# Design review: a minibinder against a bacterial restriction endonuclease domain

The target was a bacterial protein containing a restriction endonuclease domain, and the binder was a 70-residue miniprotein. All structures and binding outcomes here were predicted by computer, not measured.

Target sequence: MDVPTATQFAICIRSDDPDLLTPRKIYQILPDTSAARSSYLRVVDNEGEDYLYPSQCFIRVEFAPDIERVLLQVP

Starting binder: GPERVVEYEFYVPLDGGGRALIRVDVKDRDNARILFEVLLKYLKSKEARRALRQALDDVLRLFDELEEQQ

In silico complex, binder last:
Amino acid sequence: MDVPTATQFAICIRSDDPDLLTPRKIYQILPDTSAARSSYLRVVDNEGEDYLYPSQCFIRVEFAPDIERVLLQVP
Amino acid sequence: GPERVVEYEFYVPLDGGGRALIRVDVKDRDNARILFEVLLKYLKSKEARRALRQALDDVLRLFDELEEQQ
């Protein structure tokens, strides 16, 4: 179930270039449907640039607000 | 296969009230420990940290149960 305000992150567990991705650091993931089909994630790295990285190098984490609280705040 | 992971979700109390739902994909106990240790660096309140420690215990228990089914 997709949550409209969900934000996806990934924790790096392996990196070929620690200057770009530091192991055990959390990174933002950008939406990319073609990357998902190829087992890649579009990750904003330490330089603030987004690139495709193999998904197996990360642990995915998603945050979503409580749906009931969001619904009660509708004006 | 290597893409198959344990999906787990739990609530964390937020500063100012309310809760966030956190969904995680972990493949083994090592991933779980890394995940929750990193999350503890970002979620500082006593309530959030307690929820994270409980979630780690629950995930580790799930892996114990999966192994006992063999």

The site lay along the target's strand from Phe58 to Ala64, extending to nearby strand residues Ile11, Arg24 and Ile26 and to the helix bearing Val70 and Leu71. The binder's second strand paired with the target through backbone hydrogen bonds, while its first helix lay across the adjacent side chains. Each variant was made from the incumbent, the best design up to that point, and compared with it.

## The binder's helix and paired strand

With E3L, L39E and Y42R in place, the target was predicted to be engaged far worse than by the starting design. No reliable pose emerged. The binder's Tyr42 had rested against target Ile26, and its Leu39 had grazed target Val61 and Phe63, whereas its Glu3 had made no lasting contact. Placing charges against these nonpolar side chains was a plausible cause, though the replacements were not tested separately.

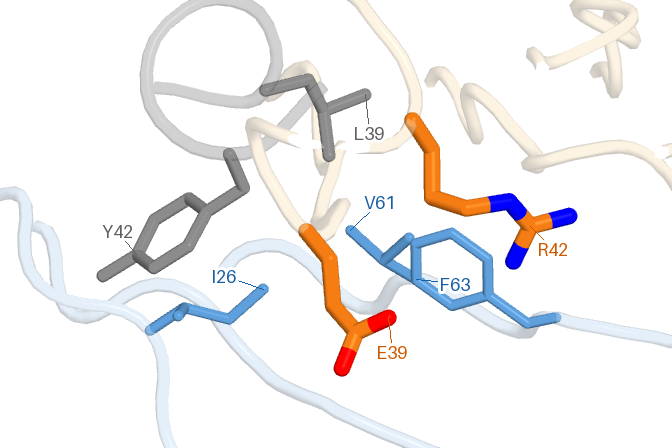
Y42R and L39E laid onto the earlier pose near target Ile26, Val61 and Phe63, with old side chains gray, new ones orange and target residues blue. Throughout, dashed lines are the polar contacts of just the one model drawn; the description keeps to bonds found in a majority of the models.

Carrying D25I, L35A and K41D, the binder formed a stronger predicted interaction than the starting design. Its Ile25 kept the backbone hydrogen bond to target Arg60 and added side-chain packing there. Binder Ala35 still reached target Ile59, while Asp41 gave up the old lysine's faint contact with target Arg24. The binder's Val38 also gained target Ile26. Better packing, or removing a positive charge near an arginine, may have helped. This variant became the incumbent.

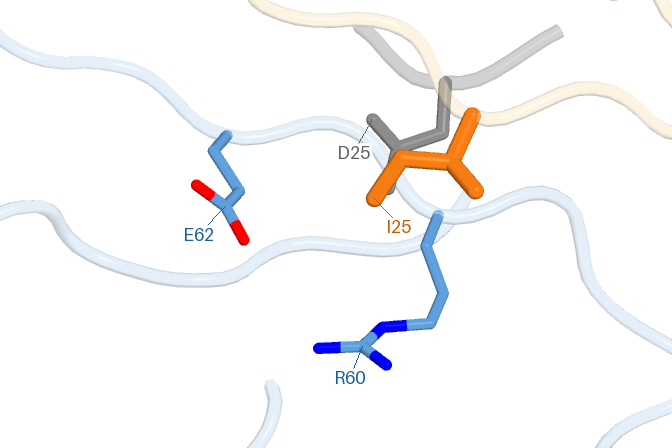
D25I beside target Arg60 and Glu62.

With R19E, A20S and Y42P, the binder was expected to bind far less avidly. It could not be placed with confidence. In the incumbent, binder Arg19 had formed a salt bridge and a backbone hydrogen bond with target Asp66, and Ala20 had brushed target Ala64 and Pro65. The binder's Tyr42 had both packed against target Ile26 and hydrogen-bonded to its backbone. Proline could not supply that bond and tends to disrupt helices, while glutamate could have repelled the target's aspartate.

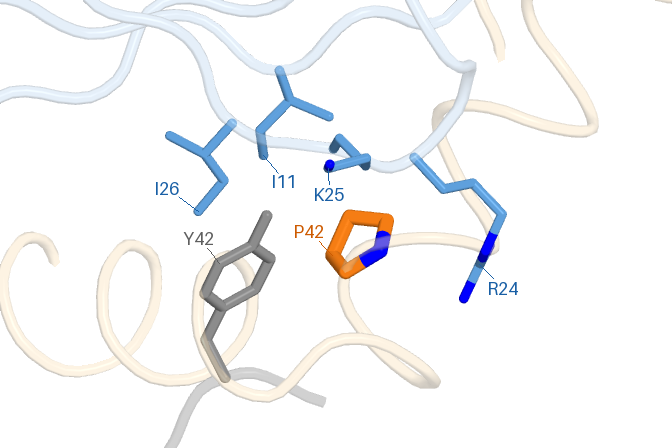
Y42P laid onto the earlier pose, with target Ile11, Arg24, Lys25 and Ile26.

## Side chains along the strand pairing

The R23M and I34L replacements seemed to hurt predicted binding. Binder Met23 retained the backbone hydrogen bond to target Glu62 but lost the arginine's salt bridge and packing. Binder Leu34 reached target Ile13 and Arg24 in addition to Ile59. The wider helix contact apparently did not make up for losing the charge pair, although neither replacement was isolated.

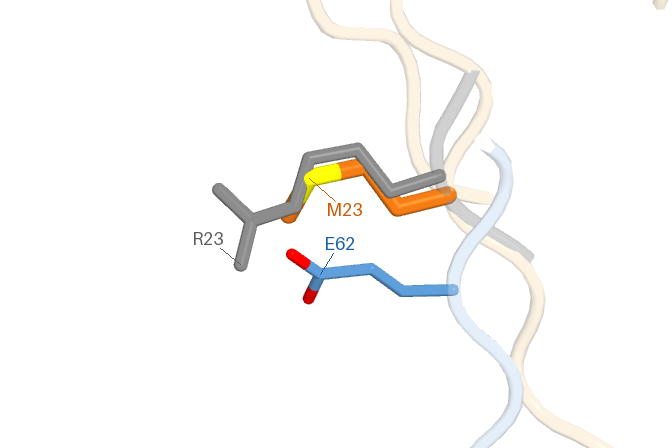
R23M opposite target Glu62.

With I22R, L39I and Y42L in place, the modelled target was engaged far worse than by the incumbent. Binder Arg22 still met target Phe63 and reached Ile67, bringing a charge into nonpolar surroundings. Binder Ile39 settled against target Phe63, and Leu42 touched target Ile26 and Leu71 but lacked the tyrosine's hydrogen bond. The binder's Ile25 also lost its packing against target Arg60. The misplaced charge and missing bond probably outweighed the new contacts.

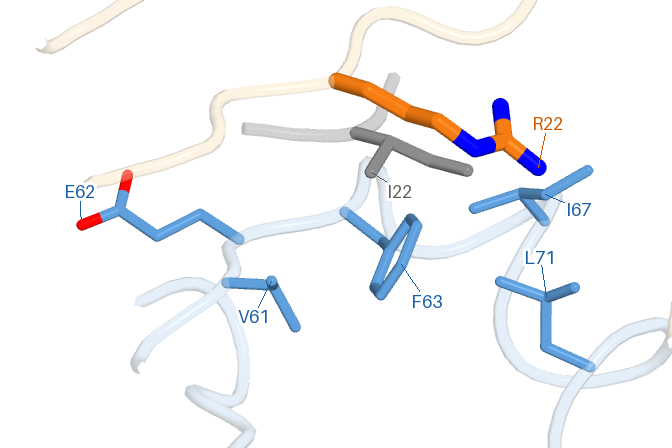
I22R among target Val61, Glu62, Phe63, Ile67 and Leu71.

Carrying I25D, A35M and E37D, the binder formed a far weaker predicted interaction than the incumbent. Its Asp25 preserved both the backbone bond and the packing with target Arg60, and its Asp37 kept the salt bridge to target Arg24. Binder Met35, however, only skimmed target Ile11 and Ile59, and Arg23 lost its packing against target Glu62. Methionine may have fitted poorly where alanine had sat, but these modest changes did not fully explain so large a drop.

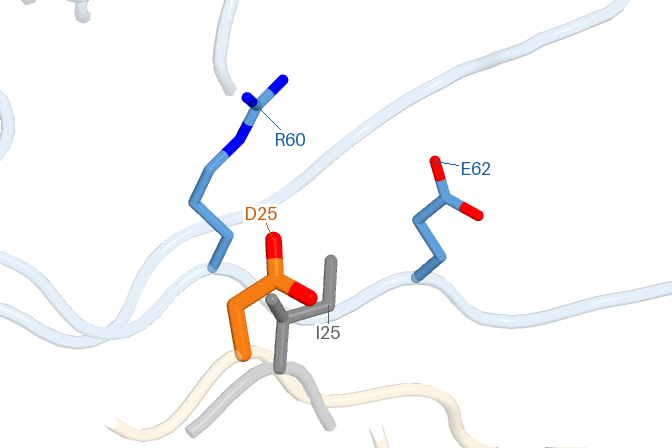
I25D beside target Arg60 and Glu62.

With L21D, A35L and E37G, the binder was expected to bind less avidly. Its Asp21 kept the backbone bond to target Ala64 and added packing, and its Leu35 reached target Ile11 as well as Ile59. Glycine at binder position 37 removed the salt bridge to target Arg24 and may have loosened the helix. The strand pairing also frayed: binder Val24 left target Val61, and binder Ile25 lost both its backbone bond and its packing with target Arg60.

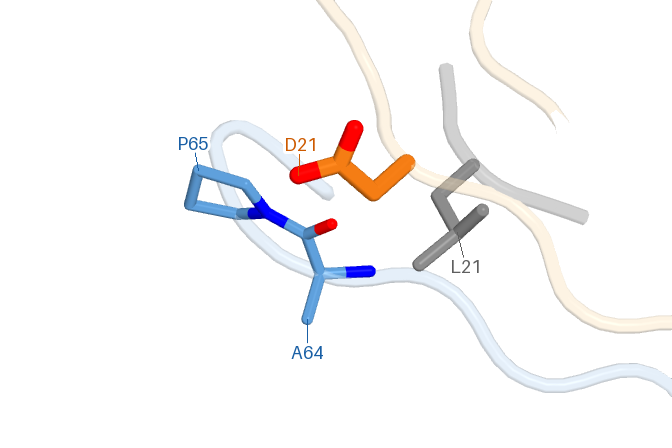
L21D near target Ala64 and Pro65.

## The ends of the strand and helix

The V26I and Y42H replacements seemed to hurt badly in the prediction. No dependable pose was found. Binder Val26 had only brushed target Ile59, whereas Tyr42 had provided packing and a hydrogen bond at target Ile26. The shorter histidine was the likelier culprit, since it probably could not reach as far as the tyrosine's hydroxyl.

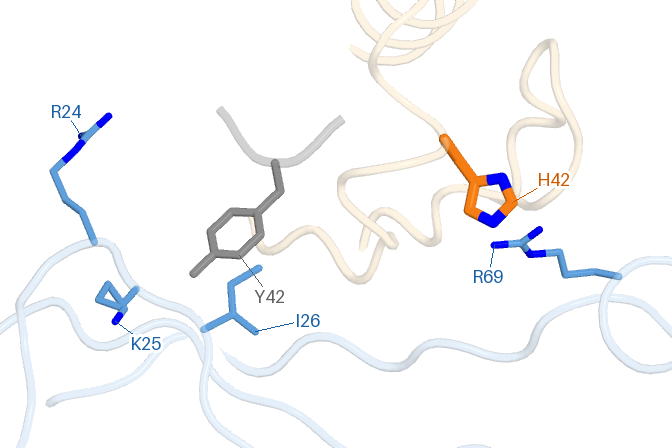
Y42H laid onto the earlier pose, with target Arg24, Lys25, Ile26 and Arg69.

With L21M and N31Q in place, the target was predicted to be engaged better than by the incumbent. Binder Met21 kept the backbone bond to target Ala64 and added packing against it, while Gln31 lay against target Ile59 as the asparagine had. Binder Val24 lost contact with target Val61. The flexible methionine may have suited the strand edge, but aspartate had gained the same contact in a losing variant, so that contact was an incomplete explanation. Both replacements were carried forward.

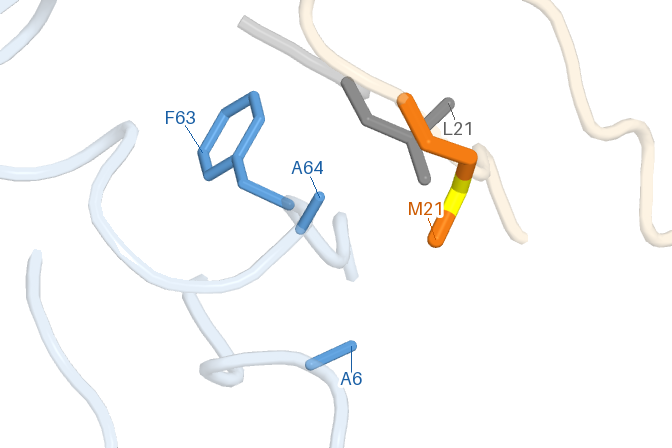
L21M near target Ala6, Phe63 and Ala64.

Carrying I25T, E37D and L43I, the binder formed a stronger computed interaction than the incumbent. Its Thr25 kept the backbone bond to target Arg60 but gave up packing against Arg60 and Glu62. Binder Asp37 maintained the salt bridge to target Arg24, and Ile43 maintained contact with target Leu71. Elsewhere, binder Ile22 gained target Val70 and binder Val24 regained target Val61, while Ala20 and Val38 lost target Ile67 and Ile26, respectively. Threonine, which favors strands, may have let the pairing settle better. All three were kept, although E37D had also appeared in a losing variant.

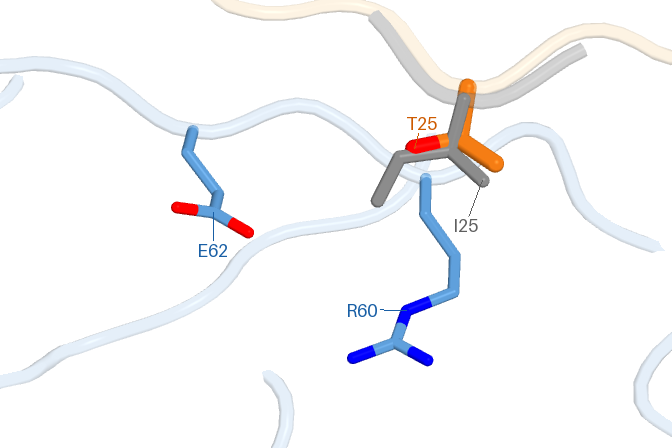
I25T beside target Arg60 and Glu62.

With A20V, V24F and Y42N, the binder was expected to bind far less avidly. Its Val20 gained target Phe63, and its Phe24 stayed against target Val61. Binder Asn42, however, lost the hydrogen bond and the contact with target Leu71, and scarcely reached target Ile26. Binder Ile22 and Ile43 parted from the target's helix, and a salt bridge that binder Asp41 had by then formed with target Arg24 disappeared. Together these losses suggested that the end of the binder's helix had come loose.

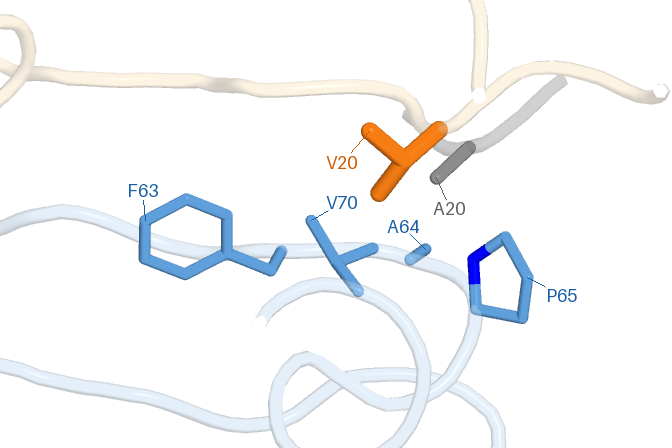
A20V near target Phe63, Ala64, Pro65 and Val70.

## The rim and the nonpolar center

The D15A and V26M replacements seemed to do almost nothing to predicted binding, and the incumbent stayed. Binder Ala15 lost a hydrogen bond to target Gln73, Met26 lost the valine's marginal contact with target Ile59, and Val24 slipped from target Val61. These contacts appeared to contribute little.

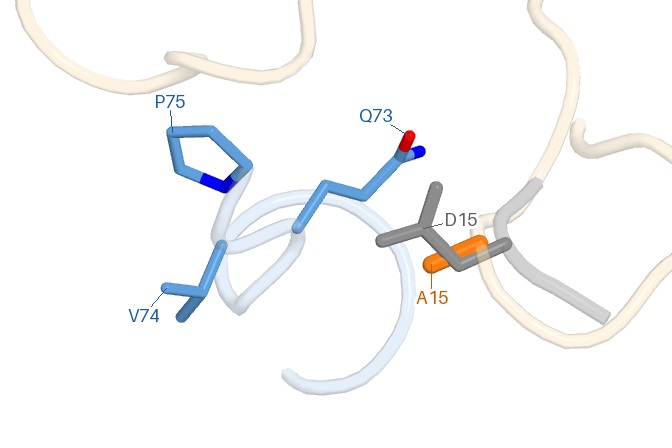
D15A near target Gln73, Val74 and Pro75.

With R23K, Y42H and I43F in place, the modelled target was engaged worse than by the incumbent. Binder Lys23 reproduced all of the arginine's contacts with target Glu62. Binder His42 still touched target Ile26 but lost the hydrogen bond, and neither it nor Phe43 held target Leu71. The pose shifted, with binder Ile22 leaving target Val70 and binder Val38 gaining target Ile26. The contacts thus pointed more toward binder positions 42 and 43 than toward the lysine.

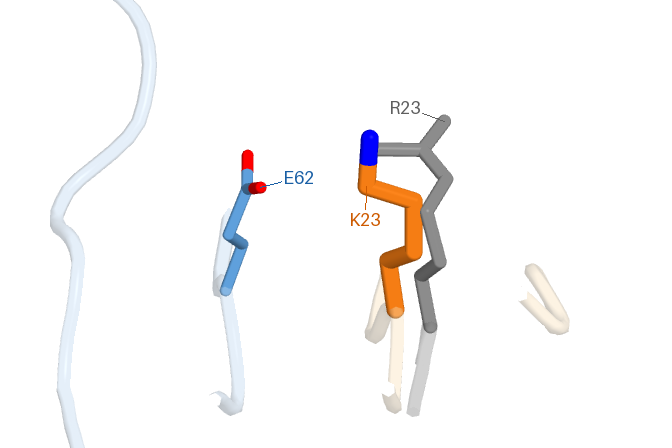
R23K opposite target Glu62.

Carrying L14S, V38W and S45H, the binder formed a far weaker predicted interaction than the incumbent. Its Trp38 touched target Ile11 and Ile26, where valine had touched Ile11 and Arg24. Binder Ser14 and His45 both lost contact with target Gln73. The pose moved, costing the binder its Asp41 salt bridge and its packing against target Ala64 and Val70. The bulky indole may have wedged the helix out of place.

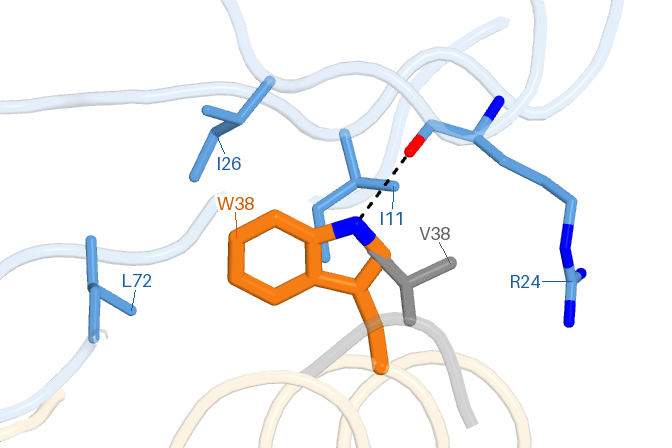
V38W among target Ile11, Arg24, Ile26 and Leu72.

With P13F, R19S and Y42Q, the binder was expected to bind less avidly. Its Pro13 and Arg19 had been making only glancing contacts, with target Gln73 and Pro65, and these vanished. Binder Gln42 kept target Leu71 but lost both the packing and the hydrogen bond at target Ile26. The binder's Asp41 salt bridge and its contact with target Val70 also went. A flexible amide appeared unable to stand in for the phenol ring.

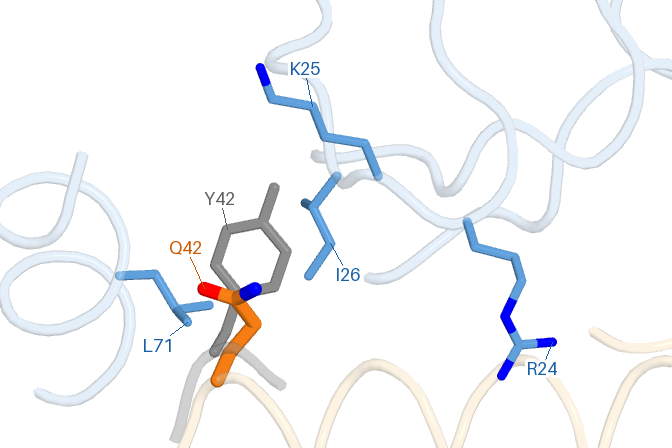
Y42Q with target Arg24, Lys25, Ile26 and Leu71.

The I22F and V24F replacements seemed to hurt predicted binding severely. Binder Phe22 kept target Phe63 but traded Val70 for Ile67, while binder Phe24 remained against target Val61. The binder's Met21 lost its packing against target Ala64, and its Tyr42 lost target Leu71, though its Val38 gained target Ile26. The rings probably crowded a space suited to smaller, branched side chains.

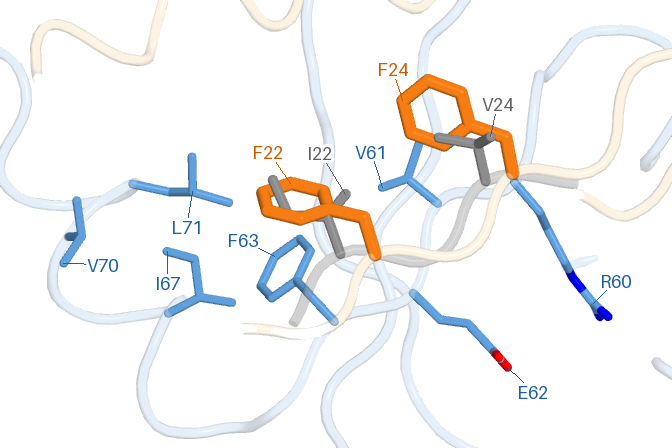
I22F and V24F against target Arg60, Val61, Glu62, Phe63, Ile67, Val70 and Leu71.

With R23H and V38Q in place, the target was predicted to be engaged far worse than by the incumbent. No convincing complex was obtained. A mostly neutral histidine was unlikely to sustain binder Arg23's salt bridge to target Glu62, and glutamine put a polar group where binder Val38 had nestled against target Ile11 and Arg24. Either could have been responsible.

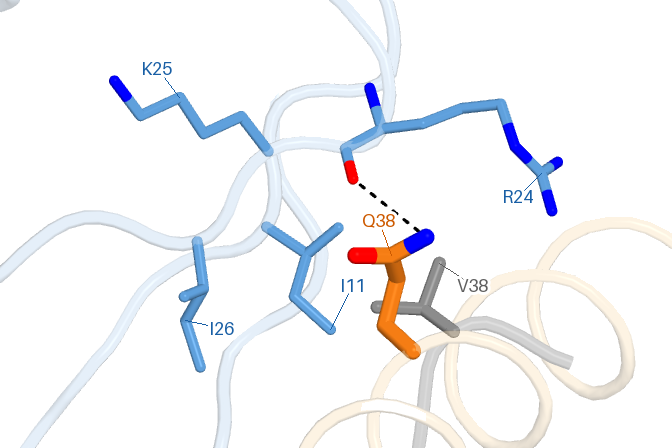
V38Q laid onto the earlier pose, with target Ile11, Arg24, Lys25 and Ile26.

## The assembled interface

The best design was the variant that introduced I25T, E37D and L43I. Relative to the start, it carried L21M, D25T, N31Q, L35A, E37D, K41D and L43I. Its predicted binding was far better, and its interface was modelled with confidence.

Final binder: GPERVVEYEFYVPLDGGGRAMIRVTVKDRDQARIAFDVLLDYIKSKEARRALRQALDDVLRLFDELEEQQ

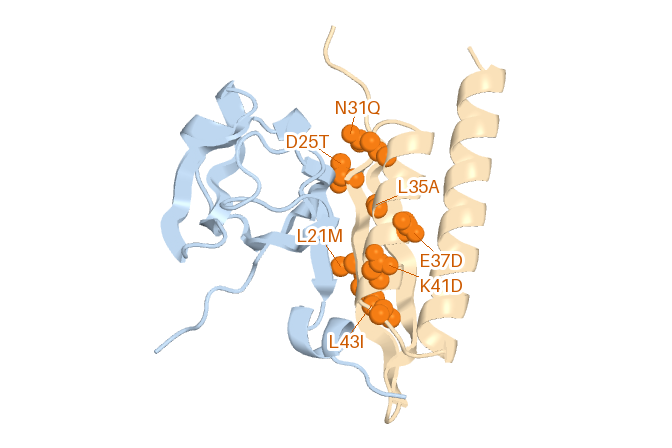
The whole final complex, with the target pale blue, the binder pale orange and side chains that differ from the start as orange spheres.

## What this target wants

Because replacements always came in groups, these preferences were inferred from patterns across variants.

The predictions favored an intact strand pairing, with binder positions 21, 23 and 25 bonded to the backbones of target Ala64, Glu62 and Arg60. Methionine served at 21, threonine at 25, and a positive charge at 23, where lysine reproduced arginine's contacts without improving its variant. Between them, binder Ile22 and Val24 offered compact nonpolar side chains to target Phe63, Val70 and Val61.

On the binder's helix, the predictions favored Gln31, Ile34 and a small Ala35 over target Ile59, Val38 against target Ile11, and Leu39 against target Phe63. Acidic residues at binder positions 37 and 41 paired with target Arg24, and binder Ile43 met target Leu71. The most consistent signal was binder Tyr42, which combined nonpolar packing with a hydrogen bond to the backbone of target Ile26: every variant that replaced it fared worse.

The predictions disfavored charges at binder positions 22 and 39, aromatic bulk at 22, 24 and 38, a polar residue at 38, and loss of the charge at 23 or 37. Binder positions 15 and 26 appeared more forgiving.